# Side-chain replacements in a nanobody against an oyster perlucin-like protein

The target is perlucin-like isoform X1 from Ostrea edulis: MTMSIMKTKILATCLVLVCSTTDGCGIGWLQFKDKCYLFTNTQASWGTAQIICGAFRSHLAEPKTKSESHCLMNHTDNLGGNFWIGISDIVKEGKWIYTSTQHPVVIHDFHPTNPNSQNISDCVALRHDYQGHWSDEPCHTTFYFICEKENVDHGLLIG

The starting binder is a nanobody (VHH): QVQLVESGGGLVQPGGSLRLSCAASGSISSSGIMGWYRQAPGKQRELVAHIILSSITEYADSVKGRFTISRDNAKNTVYLQMNSLKPEDTAVYYCNEKDIMVASRPLGNQDADDSWGQGTQVTVSS

Predicted complex (target, then binder):
Amino acid sequence: MTMSIMKTKILATCLVLVCSTTDGCGIGWLQFKDKCYLFTNTQASWGTAQIICGAFRSHLAEPKTKSESHCLMNHTDNLGGNFWIGISDIVKEGKWIYTSTQHPVVIHDFHPTNPNSQNISDCVALRHDYQGHWSDEPCHTTFYFICEKENVDHGLLIG
Amino acid sequence: QVQLVESGGGLVQPGGSLRLSCAASGSISSSGIMGWYRQAPGKQRELVAHIILSSITEYADSVKGRFTISRDNAKNTVYLQMNSLKPEDTAVYYCNEKDIMVASRPLGNQDADDSWGQGTQVTVSS
Repeated sequence: MTMSIMKTKILATCLVLVCSTTDGCGIGWLQFKDKCYLFTNTQASWGTAQIICGAFRSHLAEPKTKSESHCLMNHTDNLGGNFWIGISDIVKEGKWIYTSTQHPVVIHDFHPTNPNSQNISDCVALRHDYQGHWSDEPCHTTFYFICEKENVDHGLLIG
Repeated sequence: QVQLVESGGGLVQPGGSLRLSCAASGSISSSGIMGWYRQAPGKQRELVAHIILSSITEYADSVKGRFTISRDNAKNTVYLQMNSLKPEDTAVYYCNEKDIMVASRPLGNQDADDSWGQGTQVTVSS
């Protein structure tokens, strides 16, 4: 097994090992625990990306645990692109928040050279050249993006 | 992949209008993205406009306010209405289709995964 194949199997393992049903997320969505993620094949500014995710009844991804963050980082690295997530300091420079709740981020996976811009780079993307680590970027930059929603089938099991 | 056929190009005077059509054969996913790109001689292909999920649009700055992209799902067709045309709009215009979802392929090979039309010439001259 090459390292590339092993990385791909680890990301597919995010779908298989943590999923009790595959129907909950739908076609094109990757499952990780109680979350579904869509890695898009189109680029947009950060603000437009949030609108597009809203059209999927979702929002830009908001990793709240290191395992969630690492799942997103590994898949980003394997895909070979740069992807917006739902974290910004637009409201107050240096204060990184989750867009959907306005709560401070609870984990950080910035590349060691980041954050590195004042007042210009208020939005967070996962960068391929940083092996999927977080980078602060100008919000008008067009990148791919990751949408996140809850896995509704995961919540239907009672008993 | 879907097959894309552009039409509606031609010769027009500055200030004139043209409407490009892109008919798709086969099924377009509800998560599909359709767009228009253009390439002038000696230049790289550039995005003009795209429509995402049949309603979300983005435009290049150079065409905002003059061009409008729209989609007719019943006809499986995307349109680019081009008004107030300028000589700088002269190019071959290409229709493009891609699925918004990327689950398994390196993104550096996007052109190999996209569907492209053959192009339609738009010429704006006096």

The site centres on a target loop carrying Thr40, Asn41 and Thr42, and a helix that presents Thr48, Ile52 and Phe56. The nanobody's first two binding loops, CDR1 and CDR2, lie mainly against the helix. CDR3 follows the target loop and reaches out to target Leu38 and Leu79. Numbering is sequential along each chain and follows no antibody scheme.

All structures and binding outcomes here are computed predictions, and none has been measured. Each design is made from, and compared with, the best one so far, called the working design.

## Design 1: K98E + D99S

K98E + D99S, in CDR3, is expected to give a weaker binder. In the starting design, binder Lys98 rests against target Asn41, and binder Asp99 makes a backbone hydrogen bond to the same residue. The variant cannot be placed reliably, so its contacts are unknown. Reversing one charge and removing its neighbour may unsettle the base of CDR3, though the two effects cannot be separated. The start remains the working design.

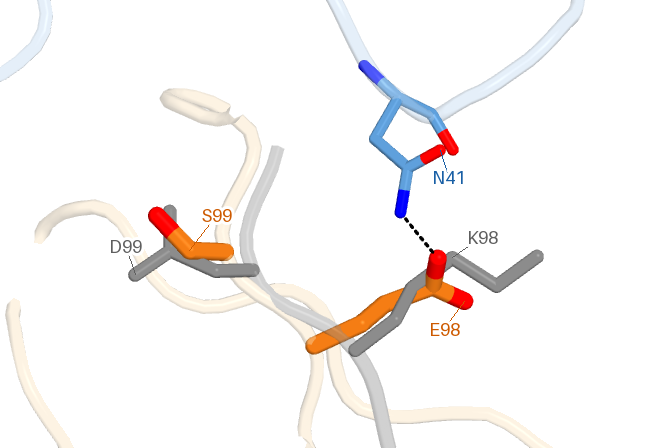
K98E + D99S beside target Asn41, with old side chains in gray, new ones in orange and target residues in blue. In every panel, a dashed line is a polar contact in that particular model; the text follows the consensus of the predictions, so the two can differ.

## Design 2: I100L + D114W

Predicted affinity decreases with I100L + D114W, and both CDR3 replacements are dropped. Binder Ile100 sits against target Thr40, Thr42 and Phe56, while its backbone hydrogen-bonds to that of Asn41. Binder Asp114 only grazes Asn41. The model finds no dependable arrangement for the variant. Leucine branches farther from the backbone than isoleucine and may fit less neatly, but the bulky tryptophan could equally be responsible.

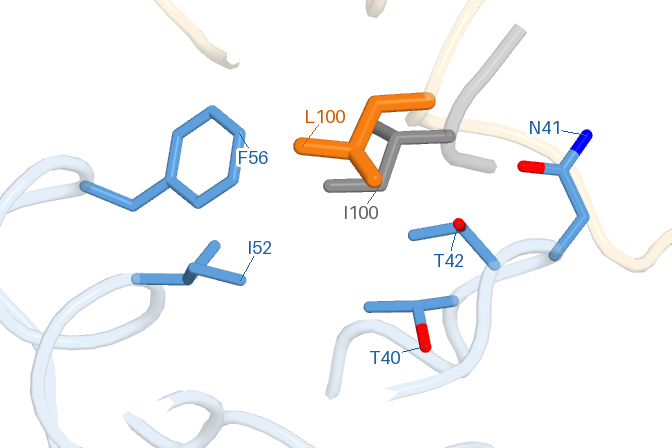
I100L among target Thr40, Asn41, Thr42, Ile52 and Phe56.

## Design 3: I100F + P106V

With I100F + P106V, the nanobody is less likely to bind, by the model. An aromatic ring replaces the isoleucine lodged between the target's threonines and Phe56. Binder Pro106, which just brushes target Asn78 and Leu79, gives way to a residue with a freer backbone. Crowding or a looser CDR3 could explain the loss, but the new geometry is too uncertain to tell. Neither replacement is kept.

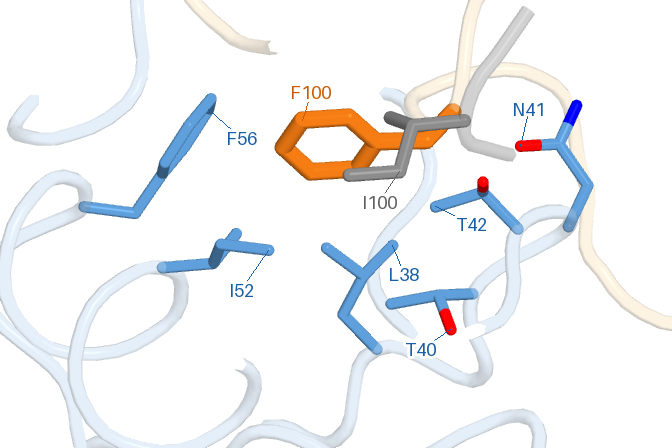
I100F with target Leu38, Thr40, Asn41, Thr42, Ile52 and Phe56.

## Design 4: S31G + K98E

S31G + K98E is predicted to destabilize the complex and is set aside. Binder Ser31, in CDR1, normally touches target Phe56, and binder Lys98 touches target Asn41. No trustworthy placement emerges for their replacements. Glutamate at position 98 has now appeared in two losing designs, each time with a partner, so its own effect remains unresolved.

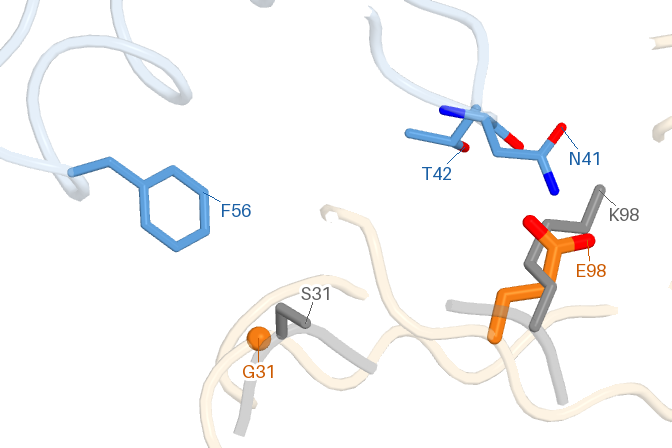
S31G + K98E near target Asn41, Thr42 and Phe56.

## Design 5: M101H + V102W

The CDR3 pair M101H + V102W is expected to hurt. Binder Met101 lies on target Gly28 and Leu38, and binder Val102 on target Thr40 and Asn41. Histidine brings a polar ring to a nonpolar contact, and tryptophan needs much more room than valine. Either could interfere, although the model does not settle on a binding mode that would show how. The working design is unchanged.

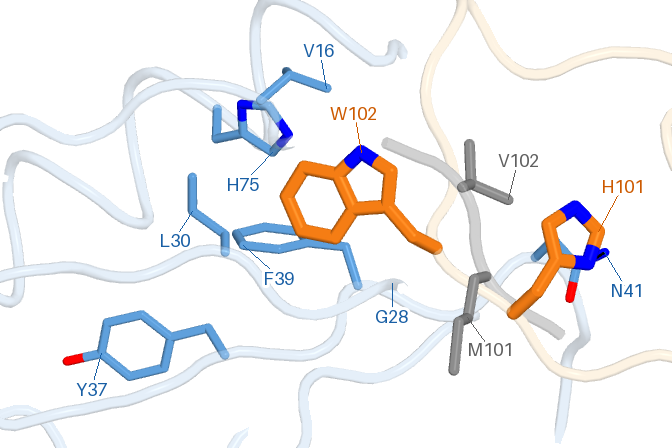
M101H + V102W with target residues including Gly28, Leu30, Phe39 and Asn41.

## Design 6: S31G

S31G alone lowers predicted affinity. Glycine removes the small side chain that meets target Phe56 and makes CDR1 more flexible, and the nanobody's position becomes uncertain. Lost packing and lost loop order are both plausible causes. This replacement could therefore account for the result of design 4 without any contribution from K98E. Ser31 stays.

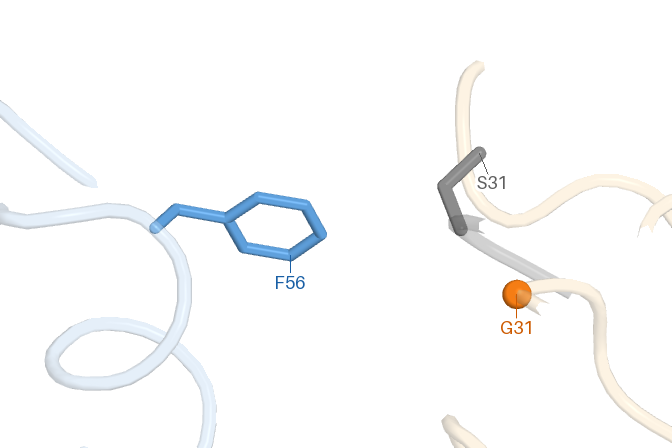
S31G next to target Phe56.

## Design 7: L53V + S104A

A weaker binder is expected from L53V + S104A, so it is not carried forward. Binder Leu53, in CDR2, leans on target Phe56, whereas binder Ser104, in CDR3, hardly reaches target Leu79. The shorter valine may fall short of the aromatic ring. That reading is tentative, because the variant has no reliable pose and the alanine is not tested separately.

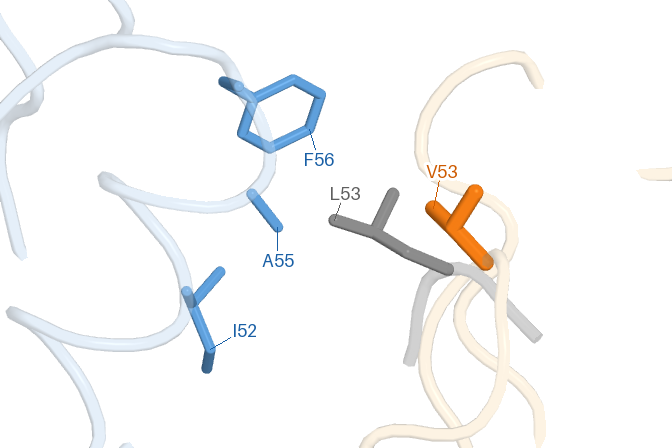
L53V, laid onto the earlier design's pose, with target Ile52, Ala55 and Phe56.

## Design 8: I33V

I33V, in CDR1, is predicted to stabilize the complex. Binder Ile33 packs against target Thr42, and valine does the same with one carbon fewer. Both are hydrophobic and branch at the beta carbon, next to the backbone. The unchanged contact does not explain the gain, though a smaller residue may let nearby loops settle differently. This becomes the working design.

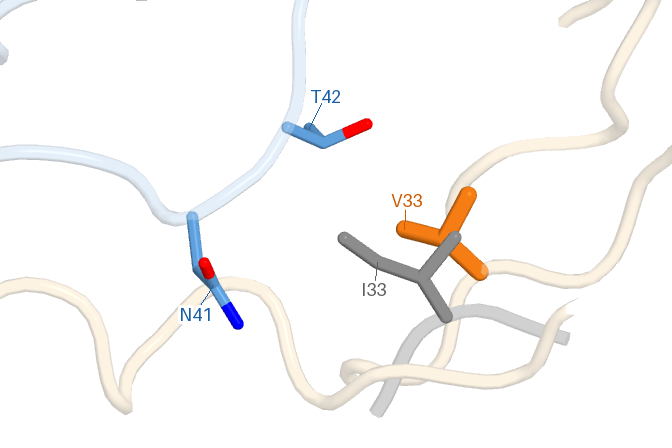
I33V beside target Asn41 and Thr42.

## Design 9: K98R + M101V

Predicted affinity increases with K98R + M101V. In the working design, binder Lys98 now touches target Asn41 and Thr42 and hydrogen-bonds to the Asn41 backbone. Arginine keeps the positive charge but, of those contacts, only the packing against Asn41. Binder Met101 now meets target Trp29, Leu38 and Phe56, and valine retains the latter two.

The new contacts arise elsewhere. Binder Asp99 gains a backbone hydrogen bond to target Asn41, binder Val102 settles against that residue, and binder Arg105 bonds to the backbone of target Thr40. This suggests a better seating of CDR3 as a whole, which cannot be credited to either replacement alone. Both are carried forward.

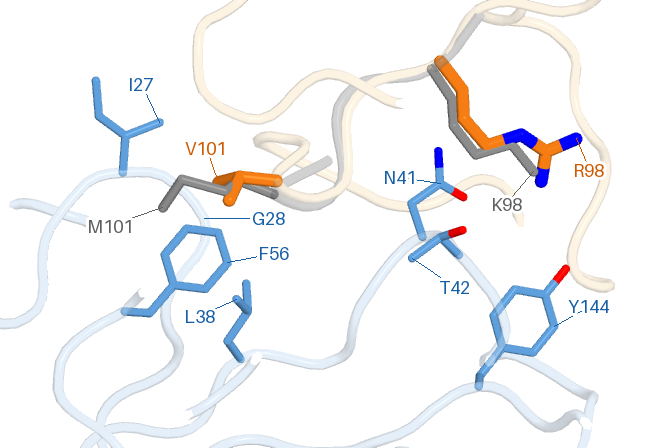
K98R + M101V with target residues including Leu38, Asn41, Thr42 and Phe56.

## Design 10: E58Y + R105W

E58Y + R105W is much less likely to bind, by the model. Binder Glu58, in CDR2, lies against target Ala44, Ser45, Thr48 and Thr142, hydrogen-bonding to Ser45 and Thr48. Binder Arg105 bonds to the target Thr40 backbone and rests on Leu79 and Tyr144. Large aromatic residues probably cannot reproduce these polar links, and the variant finds no convincing position. The pair is discarded.

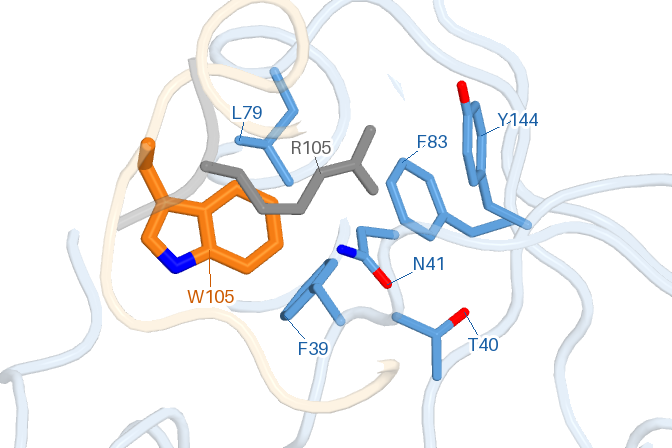
R105W with target Phe39, Thr40, Asn41, Leu79, Phe83 and Tyr144.

## Design 11: I100Y + R105Q

Predicted affinity falls sharply with I100Y + R105Q. Tyrosine may crowd the space that binder Ile100 fills between target Thr40, Thr42 and Phe56. Glutamine, shorter than arginine and neutral, may miss the Thr40 backbone. With no credible structure for the variant, both remain inferences. The working design stands.

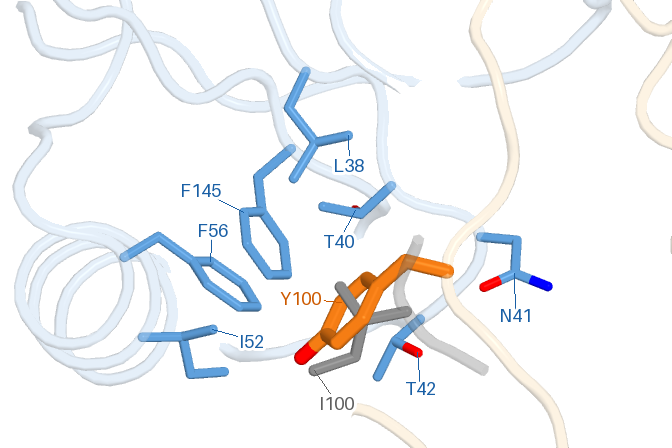
I100Y among target residues including Thr40, Asn41, Thr42 and Phe56.

## Design 12: V33T + P106L

V33T + P106L leaves predicted affinity about the same. The more polar Thr33 only skims target Thr42, where valine packed. Binder Pro106 scarcely met target Leu79, but the pose shifts and Leu106 lies on target Gly28, Trp29 and Leu30. Binder Asp114 also gains a hydrogen bond to target Asn41. Gains and losses may cancel, a reminder that new contacts need not improve a design. Neither replacement is adopted.

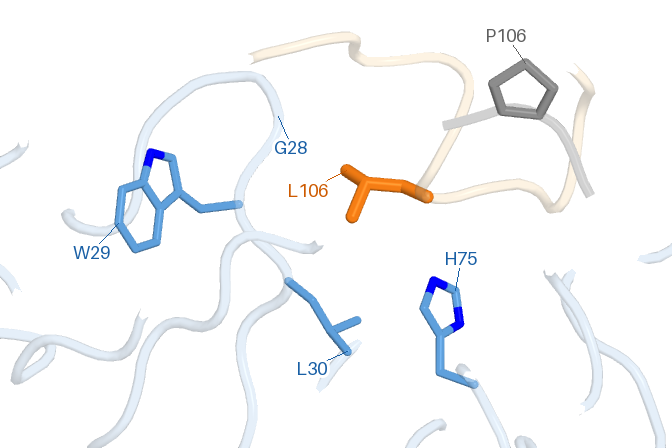
P106L, with the old binder laid onto the new pose, near target Gly28, Trp29, Leu30 and His75.

## Design 13: I100V + L107V

I100V + L107V is expected to be a stronger binder. Binder Val100 preserves isoleucine's packing against target Thr40, Thr42 and Phe56, along with the backbone bond to Asn41. Binder Leu107 has by now moved to target Asn78, and Val107 stays there. The contacts do not reveal why the pair helps, or which half matters. Unlike leucine, phenylalanine and tyrosine, however, valine shares isoleucine's beta branch, which may support backbone pairing at position 100. Both replacements join the working design.

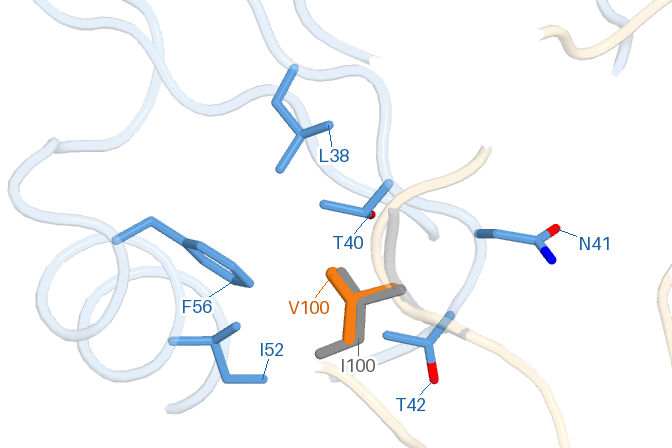
I100V with target Leu38, Thr40, Asn41, Thr42, Ile52 and Phe56.

## Design 14: R105I

On its own, R105I is expected to hurt. Isoleucine keeps the contact with target Leu79, but its side chain cannot donate arginine's hydrogen bond to the target Thr40 backbone. Losing that bond is the likely cost, which suggests that hydrophobic packing alone is insufficient here. The paired losses with tryptophan and glutamine also fit a need for a long, flexible donor. Arg105 is retained.

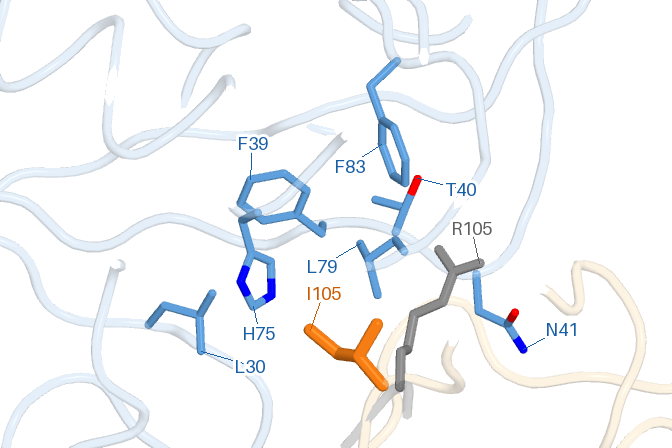
R105I with target residues including Thr40, Asn41, Leu79 and Phe83.

## Design 15: S31L + D99N

S31L + D99N is predicted to destabilize the complex severely. Binder Ser31 still sits against target Phe56, while binder Asp99 now makes only glancing contact with target Asn41. Leucine adds bulk and asparagine removes a charge, and the resulting nanobody cannot be positioned with confidence. Either change could contribute, and both are dropped.

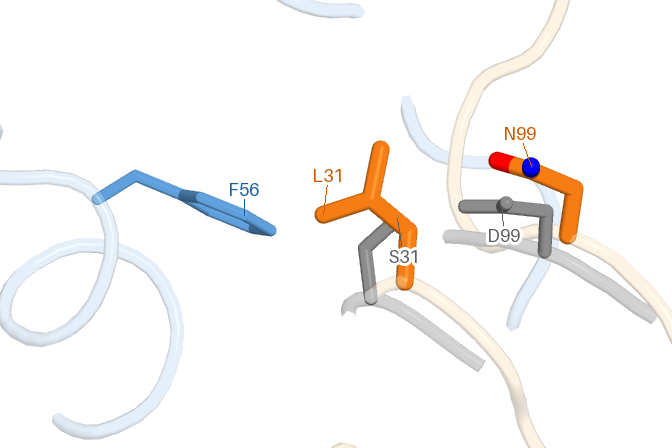
S31L + D99N with target Phe56.

## Design 16: S31L

S31L by itself is expected to be a much weaker binder, so the loss in design 15 does not require D99N. Leucine might seem a natural partner for target Phe56, yet serine's contact gives way to an unresolved pose. Since glycine also fares worse, the position seems to need a side chain but to have room only for a small one. Ser31 is kept.

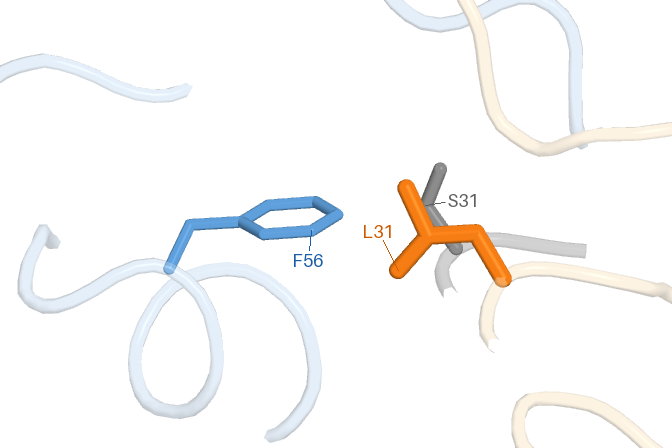
S31L next to target Phe56.

## The final design

The best design overall is design 13: QVQLVESGGGLVQPGGSLRLSCAASGSISSSGVMGWYRQAPGKQRELVAHIILSSITEYADSVKGRFTISRDNAKNTVYLQMNSLKPEDTAVYYCNERDVVVASRPVGNQDADDSWGQGTQVTVSS

It carries I33V + K98R + I100V + M101V + L107V and is expected to be a far stronger binder than the start, although the model is only moderately confident of its interface.

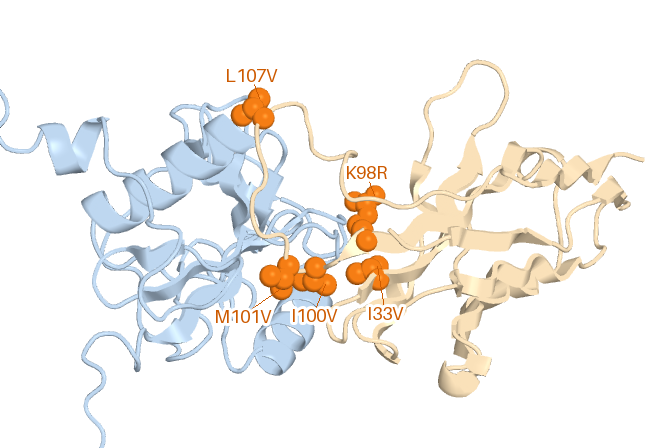
The whole final complex, with the target in pale blue, the binder in pale orange and side chains that differ from the start as orange spheres.

## What this target wants from a binder

The predictions favor hydrogen bonds to the backbone of the target's central loop. Binder Val100 and Arg98 bond to Asn41, Arg105 to Thr40, and His50 to Gln43. On the flanks, binder Glu58 bonds to target Ser45 and Thr48, and binder Gln110 to the backbone of target Leu79. Among these, the case for arginine at 105 is the most direct, since it is tested alone.

Around these bonds, the predictions favor compact side chains. Target Phe56 is surrounded by binder Ser31, Leu53, Val100 and Val101, while binder Ile52 and Ile56 cover the target's own Ile52. Valine appears at binder positions 33, 100, 101 and 107, though only at 33 is its benefit isolated.

Smaller is not always better: the predictions disfavor glycine as well as leucine at binder position 31, and shortening Leu53 is part of a losing pair. They also argue against giving up Arg105 and, on evidence from paired replacements only, against glutamate at 98 or large aromatic rings at 58, 100 and 102.